# Side-chain replacements in a nanobody directed at an N-glycosylase/DNA lyase

Target, an N-glycosylase/DNA lyase or one domain of it: MRELKGVRFKKNKAKYIIEARKTFTRENEIRIKSVISSFSDSKKAREWLVKNVKGMGYKEASHFLRNIGFGEDLAILDRHILKNLRLLGVIEDIPKTLTKKRYMEIENKMRKFSRKIGIPLSHLDLLFWSKETGEIFK

Starting nanobody: EVQLVESGGGLVQAGGSLRLSCAASGSSFRLLASRWYRQAPGKQRELVASIFGDGDTIYVDSVKGRFTISRDNAENTLYLQMNSLKPEDTAVYYCWDLRRSGGLYYYWGQGTQVTVSS

Backbone model:
């Protein structure tokens, strides 16, 4: 269900699908989806992808899992999302390199914040992309 | 569009108290969180305290037990009660709101100066 109000979701979704295809052939995609279906835990599925799919980091794996409906509680920590997390005080600084340890730490902080404000994590990142978010100085 | 106006700053001697206010106007947007930040000369702006829509509060360690954040929703006003003030509390204090109306909106006030003399 949960169509995101005020978000131009279809363009972002199409872009994510195109980017995922750059990583996979059709046969590999079918095989990977079969393997992913065996996981009940999306975090474990993400670890498998990062380890077993060439060129896939945590951001790309999270994006792929989101696109197939299995990554609702995984953060996609691109530059825009990190900028908004800093502006909202969820993180103090944007790291120059996003190691596994840093990725998990920031994802956990984002998840805690999303619960405190009552907005699911997957919805929160789409709101950051909606251009309806702003900061106003007098 | 929401506008935030701080007041209540000034000069106070160490050990004294001040109560800061932040009046919000133009708001039909749902309040998700409000905060006080402060910025001392030559330093980065830092969080002081947060209050969420459910009333839950968070404080930075350096102000716990001395500062109290609160909100009067009927008056659309955020407060910071500052007791046992120290010279280290000298800064410009800013209020901040996070609100939702379709998208997310965050707003800053222009700041109010607090100066604590020894």
């Amino acid at each position: 269900m949960r169509e995101l109000k005020g978000v131009r979701f279809k363009k972002n979704k199409a872009k994510y699908i195109i980017e995922a295809r750059k990583t996979f052939t059709r046969e590999n995609e079918i095989r990977i989806k079969s393997v992913i279906s065996s996981f009940s835990d999306s975090k474990k599925a993400r670890e498998w992808l990062v380890k077993n799919v060439k060129g896939m980091g945590y951001k790309e794996a999270s994006h792929f899992l989101r696109n197939i409906g299995f990554g609702e509680d995984l953060a996609i920590l691109d530059r825009h999302i990190l900028k908004n997390l800093r502006l909202l005080g969820v993180i103090e600084d944007i790291p120059k390199t996003l190691t596994k340890k840093r990725y998990m730490e920031i994802e956990n902080k984002m998840r805690k914040f999303s619960r405190k404000i009552g907005i699911p994590l997957s919805h929160l990142d789409l709101l950051f992309w909606s251009k309806e978010t702003g900061e106003i100085f007098k | 569009e929401v506008q935030l106006v701080e007041s209540g700053g000034g000069l106070v001697q160490a050990g004294g108290s001040l109560r800061l206010s932040c009046a919000a106007s133009g708001s039909s947007f749902r309040l998700l969180a409000s905060r006080w930040y402060r910025q001392a000369p030559g330093k980065q702006r830092e969080l002081v305290a947060s209050i969420f829509g459910d009333g839950d509060t968070i404080y930075v360690d350096s102000v716990k037990g001395r500062f109290t954040i609160s909100r009067d929703n009927a008056e659309n006003t955020l407060y910071l009660q500052m007791n046992s003030l120290k010279p280290e509390d000298t800064a410009v204090y800013y209020c901040w709101d996070l609100r939702r109306s379709g998208g997310l909106y965050y707003y800053w006030g222009q700041g109010t100066q607090v100066t604590v003399s020894s």

The site was largely helical, with a hydrophobic surface (target Leu88, Phe113, Ile117, Leu127 and Phe128) bordered by charged Lys116 and Glu132. Numbering is sequential along each chain and follows no antibody scheme. All structures and outcomes were computed, and none was measured. Each round made replacements in the baseline, the best nanobody up to that point.

## CDR1 and CDR2 around target Lys116 and Ile117

Round 1 combined L32N, R35D and I58R. Binder Leu32 had packed against target Ile117, Arg35 had hydrogen-bonded to target Leu88's backbone, and Ile58 had grazed target Lys116. The predicted effect on binding was strongly unfavorable. No reliable pose emerged, possibly because the set removed both a hydrophobic contact and a hydrogen-bond donor.

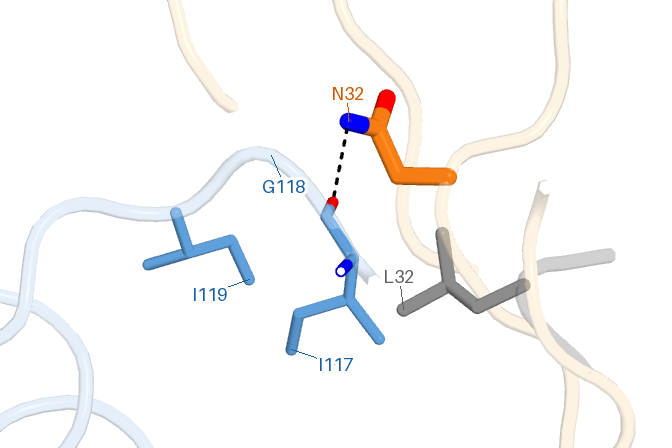
L32N near target Ile117 and Ile119, with the old side chain gray, the new one orange and target residues blue. Only one of the repeated predictions is pictured each time, with dashes for its possible hydrogen bonds; the discussion ignores those that don't recur across predictions.

Round 2 made F52Y, where phenylalanine had rested on target Lys116 and Ile117. The model expected improved binding, and this became the baseline. Tyrosine kept both contacts; its hydroxyl may suit a partly exposed position, although no new bond explained the gain.

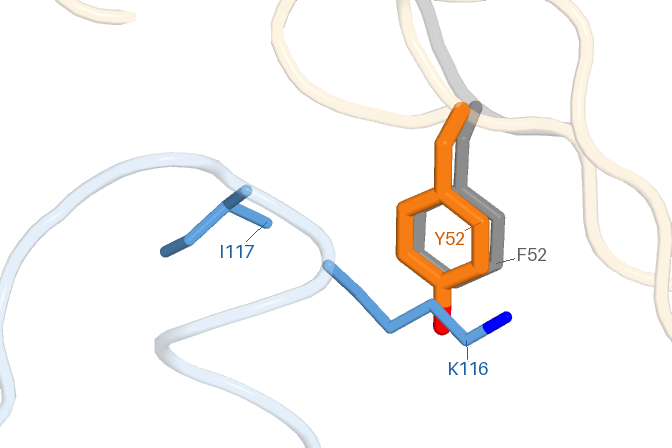
F52Y beside target Lys116 and Ile117.

Round 3 introduced Y52W, D56W and R100M. Binder Tyr52 had lain against target Lys116 and Ile117, Asp56 had formed a salt bridge with that lysine, and Arg100 had contacted target Ile119 and Leu127. The predicted outcome was a large loss. The variant could not be placed confidently; the tryptophans may have crowded the lysine while removing its charge partner.

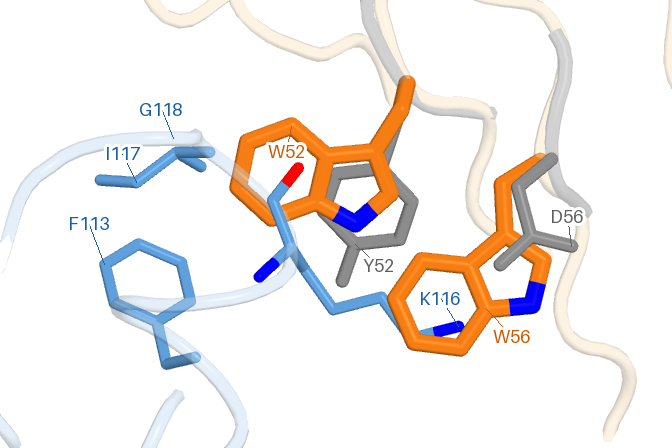
Y52W and D56W, overlaid on the earlier pose, near target Phe113, Lys116 and Ile117.

## CDR2 and CDR3 across the site

Round 4 brought together L31P, G53R and Y106S. Of the outgoing residues, only Tyr106 had a steady contact, on target Leu88. The computed call was favorable, and all three were carried forward. Binder Arg53 packed on target Ile117, the backbones of Arg53 and Asp54 hydrogen-bonded to target Lys116's backbone, and Ser106 made a similar link to target Ile136. Pro31 stayed clear. These bonds plausibly outweighed packing lost at binder positions 52, 98 and 100.

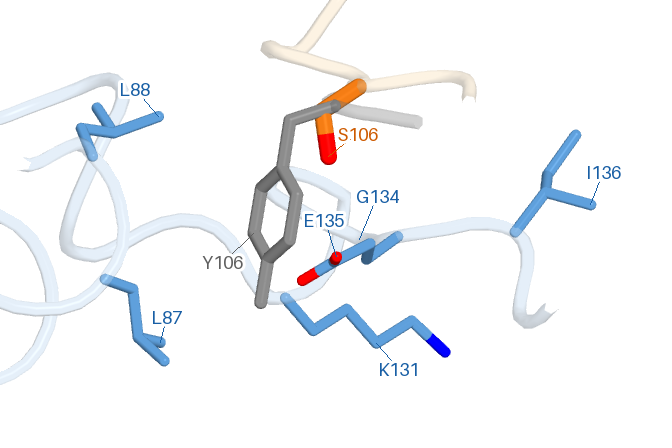
Y106S near target Leu88, Glu135 and Ile136.

Round 5 tested R53P, R100K and Y105T. Binder Arg53 had engaged target Lys116 and Ile117, Arg100 target Leu127, and Tyr105 target Glu132 and Gly134. The model expected diminished binding. Lys100 kept its contact, but Thr105 only brushed the target, and both CDR2 backbone bonds to target Lys116 disappeared. Proline, which lacks an amide hydrogen and restricts the backbone, may have disrupted that pairing.

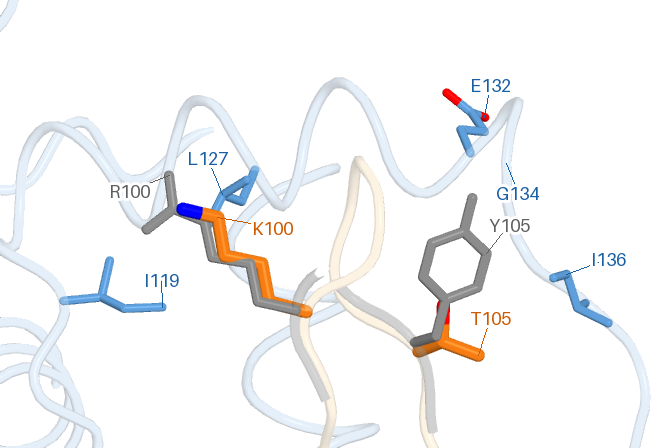
Y105T and R100K with target Leu127, Glu132 and Gly134.

Round 6 comprised L32S, L98Y, L104T and Y105A. Binder Leu32 had covered target Ile117 and Ile119, Leu98 target Leu88, and Tyr105 target Glu132 and Gly134. Binder Leu104 had packed on target Leu127, Phe128 and Thr133 and bonded to Gly134's backbone. A large loss was predicted, with no dependable pose. Removing so much hydrophobic surface was a likely cause.

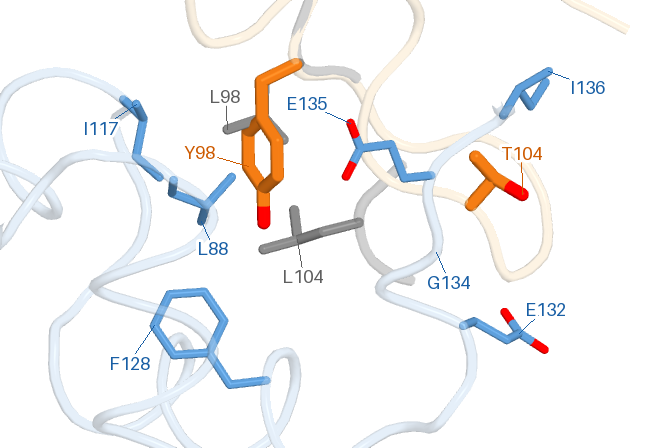
L98Y and L104T, superposed on the earlier pose, near target Leu88, Phe128 and Ile136.

Round 7 applied I58D, R100P and S101G. Binder Ile58 had skimmed target Lys116, Arg100 had leaned on target Leu127, and Ser101 had no steady partner. The computed call was neutral, and the baseline stood. Asp58 gained a salt bridge to the lysine while Pro100 lost contact, changes that may have cancelled.

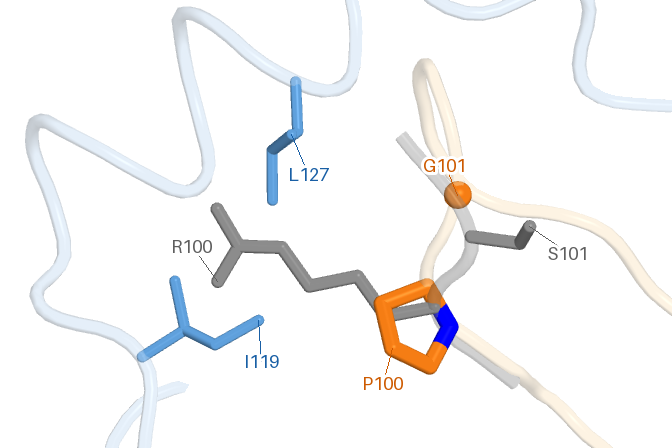
R100P and S101G near target Ile119 and Leu127.

Round 8 joined I58A, L98A, G103R and Y105I. Binder Leu98 had packed on target Leu88 and Tyr105 on target Glu132 and Gly134, whereas Ile58 and Gly103 had made only glancing contacts. The model expected greatly diminished binding and gave no trustworthy pose. Lost packing at position 98 or added bulk at 103 could have contributed.

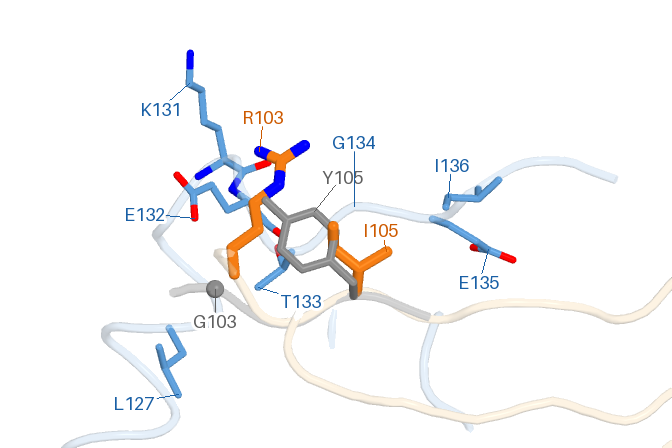
G103R and Y105I, overlaid on the earlier pose, near target Leu127, Glu132 and Gly134.

Round 9 made D56S, I58D, R100L and G102R. Binder Asp56 had held the salt bridge to target Lys116, which Ile58 grazed; Arg100 had packed on target Leu127, which Gly102 grazed along with target Glu132. The predicted outcome was a gain, giving a new baseline. The salt bridge passed to Asp58, Leu100 retained the Leu127 contact, and Arg102 found no steady partner. Leucine may suit that nonpolar spot better than arginine, but its effect was not isolated.

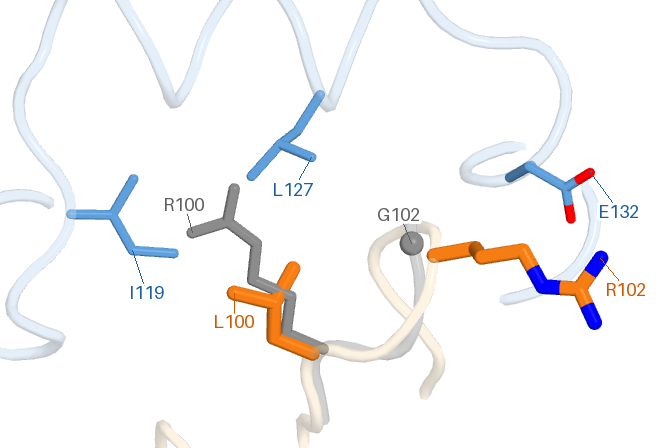
R100L and G102R near target Ile119, Leu127 and Glu132.

Round 10 tried D58W, L98W, G103Y and S106D. Binder Asp58 had paired with target Lys116, Leu98 had contacted target Leu88 and Ile136, Gly103 had brushed target Glu132, and Ser106 had bonded to target Ile136's backbone. The computed call was strongly unfavorable. Trp98 reached target Phe113, Ile117 and Phe128, but the pose shifted, and the salt bridge, the Ser106 bond and some CDR3 packing were lost. The added bulk may have displaced the binder.

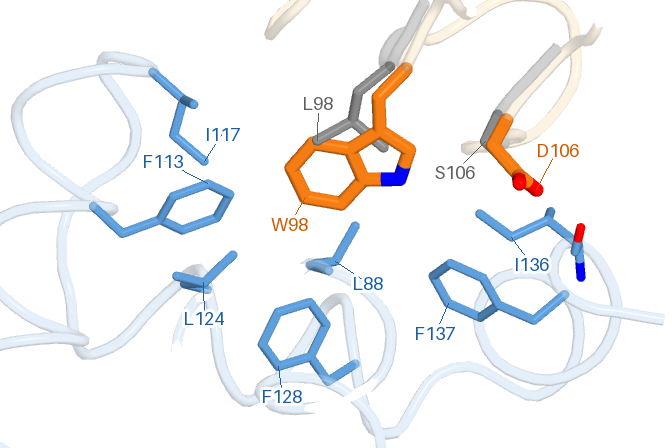
L98W and S106D among target Leu88, Phe113, Phe128 and Ile136.

## CDR1 and its neighbors

Round 11 replaced an arginine without steady target contacts, through R30I. The model expected essentially unaltered binding, and the baseline was kept. Ile30 also stayed off the target, and new contacts from binder Trp96 and Ser106 to target Phe137 brought no evident benefit.

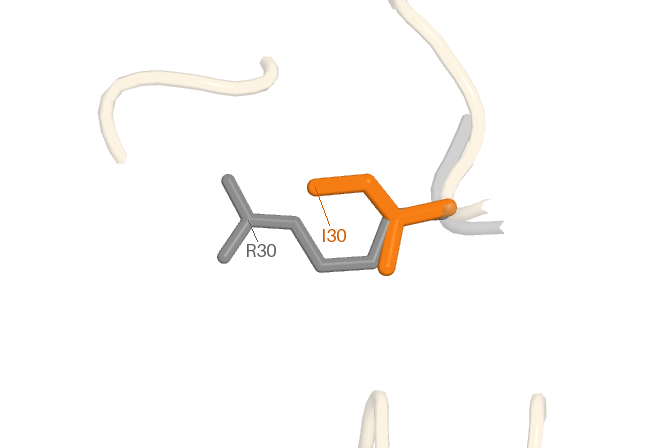
R30I, with no target residue close enough to draw.

Round 12 made A33I, where alanine had just reached target Ile117. Against the baseline, the prediction was a wash, and it was not adopted. Ile33 packed on target Phe113 and Ile117, but binder Leu98 left target Leu88, suggesting an even trade.

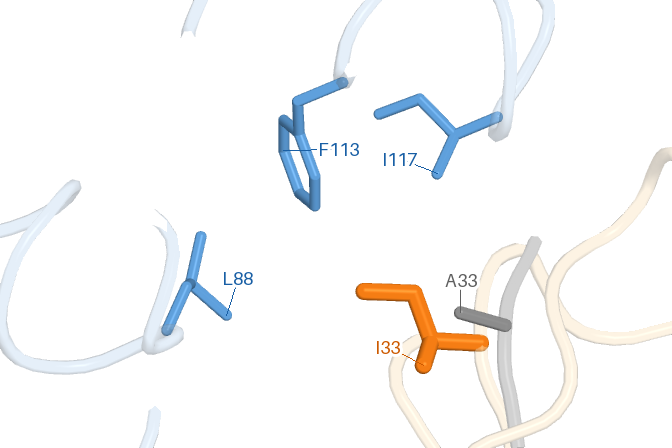
A33I with target Leu88, Phe113 and Ile117.

Round 13 combined L32W, R53K, L100D and L104I. Binder Leu32 had contacted target Ile117 and Ile119, Arg53 target Lys116 and Ile117, Leu100 target Leu127, and Leu104 target Leu127, Phe128 and Ile136. The computed call was unfavorable. Trp32 extended to target Leu127 and Lys53 preserved arginine's contacts, but Asp100 disengaged and Ile104 lost target Ile136. A carboxylate probably suited the hydrophobic patch poorly.

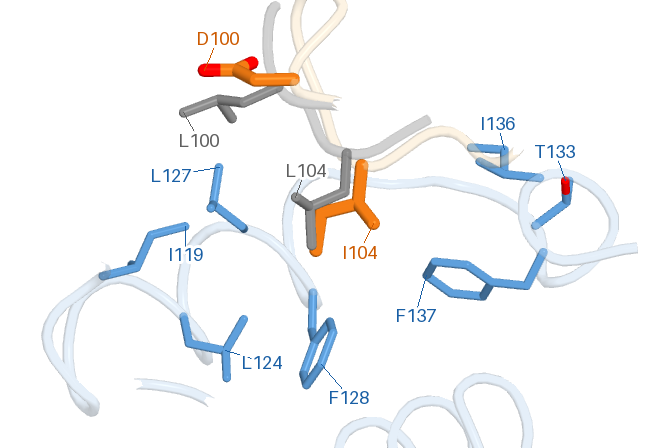
L104I and L100D near target Leu127, Phe128 and Ile136.

Round 14 tested R35L alone, at the arginine bonded to target Leu88's backbone. The model expected sharply diminished binding. Leu35 packed on Leu88, but the pose moved and binder Arg53 lost its backbone bond to target Lys116. Arg35's hydrogen bond, which a leucine side chain cannot supply, appeared to hold the binder in register.

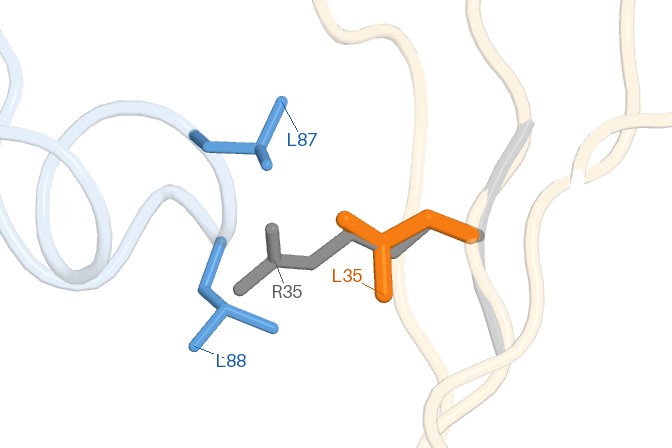
R35L near target Leu87 and Leu88, with the old binder laid onto the new pose.

Round 15 introduced F29L at a position lacking steady target contacts. The predicted outcome was a wash, leaving the baseline in place. Leu29 likewise remained outside the interface, probably explaining the indifference.

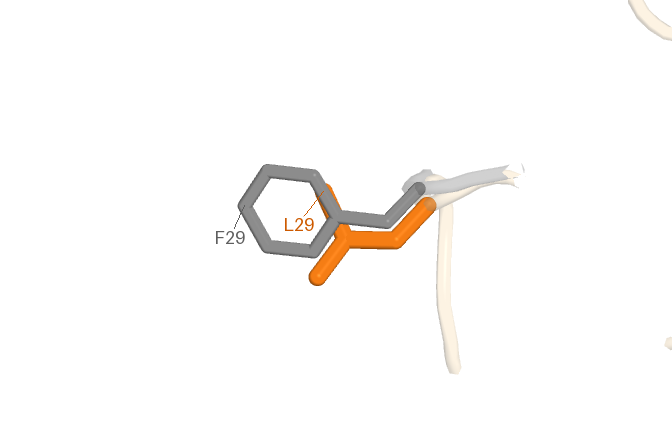
F29L, with no target residue within drawing range.

Round 16 grouped S28N, F29L and A33I; among the old residues, only Ala33 had brushed the target, at Ile117. The computed call was neutral, and none was retained. Ile33 again packed on target Phe113 and Ile117 without apparent benefit, while the others stayed clear.

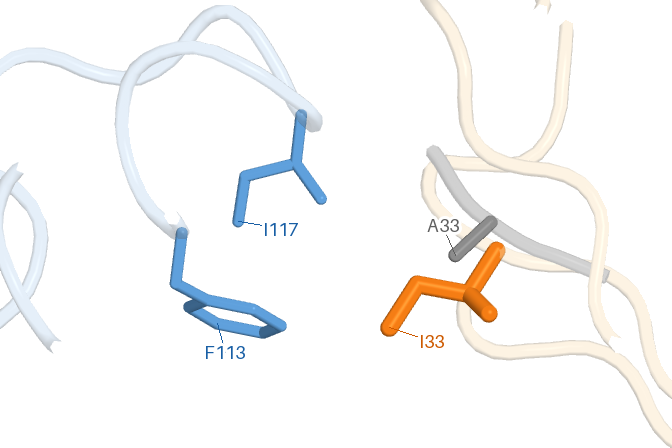
A33I beside target Phe113 and Ile117.

Round 17 made L32Q, Y52I and D54G. Binder Leu32 had covered target Ile117 and Ile119, Tyr52 had rested on target Phe113 and Lys116, and Asp54 had bonded to that lysine's backbone. The model expected much weaker binding and found no convincing pose. Lost packing and a more flexible CDR2 were possible causes.

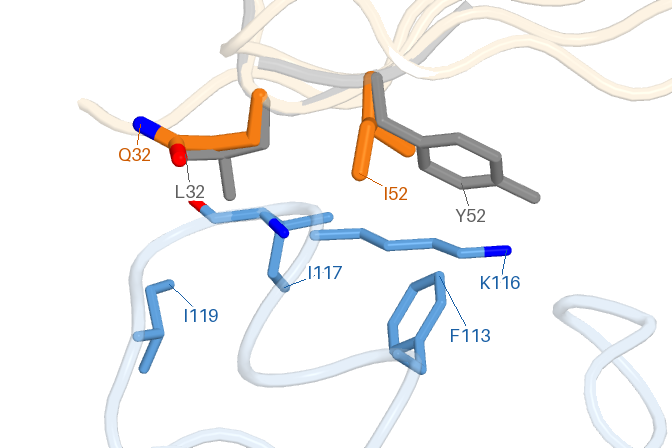
Y52I and L32Q, superposed on the earlier pose, near target Phe113, Lys116, Ile117 and Ile119.

## The interface as a whole

The best design came from round 9 and carried L31P, F52Y, G53R, D56S, I58D, R100L, G102R and Y106S. It was predicted to bind far better than the start, with moderate confidence in the interface.

Final nanobody: EVQLVESGGGLVQAGGSLRLSCAASGSSFRPLASRWYRQAPGKQRELVASIYRDGSTDYVDSVKGRFTISRDNAENTLYLQMNSLKPEDTAVYYCWDLRLSRGLYSYWGQGTQVTVSS

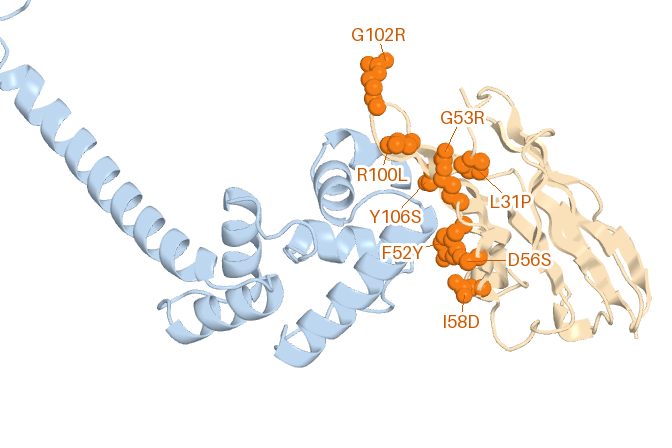
The final complex, with the target pale blue, the binder pale orange and side chains differing from the start as orange spheres.

The predictions favored a binder anchored by hydrogen bonds to the target's backbone: from Arg35 to target Leu88, from the main chain at 53 and 54 to target Lys116, and from Ser106 to target Ile136. They also favored tyrosine at binder position 52 and a nearby carboxylate for Lys116, supplied by Asp58. Binder leucines at 32, 98, 100 and 104, together with Trp96, covered the hydrophobic surface.

The predictions argued most directly against losing Arg35. Polar residues at binder position 32, proline at 53, aspartate at 100, and either aromatics or alanine at 98 also fared poorly, though only in combinations. Replacements at 28 to 30 and extra packing at 33 offered no predicted advantage.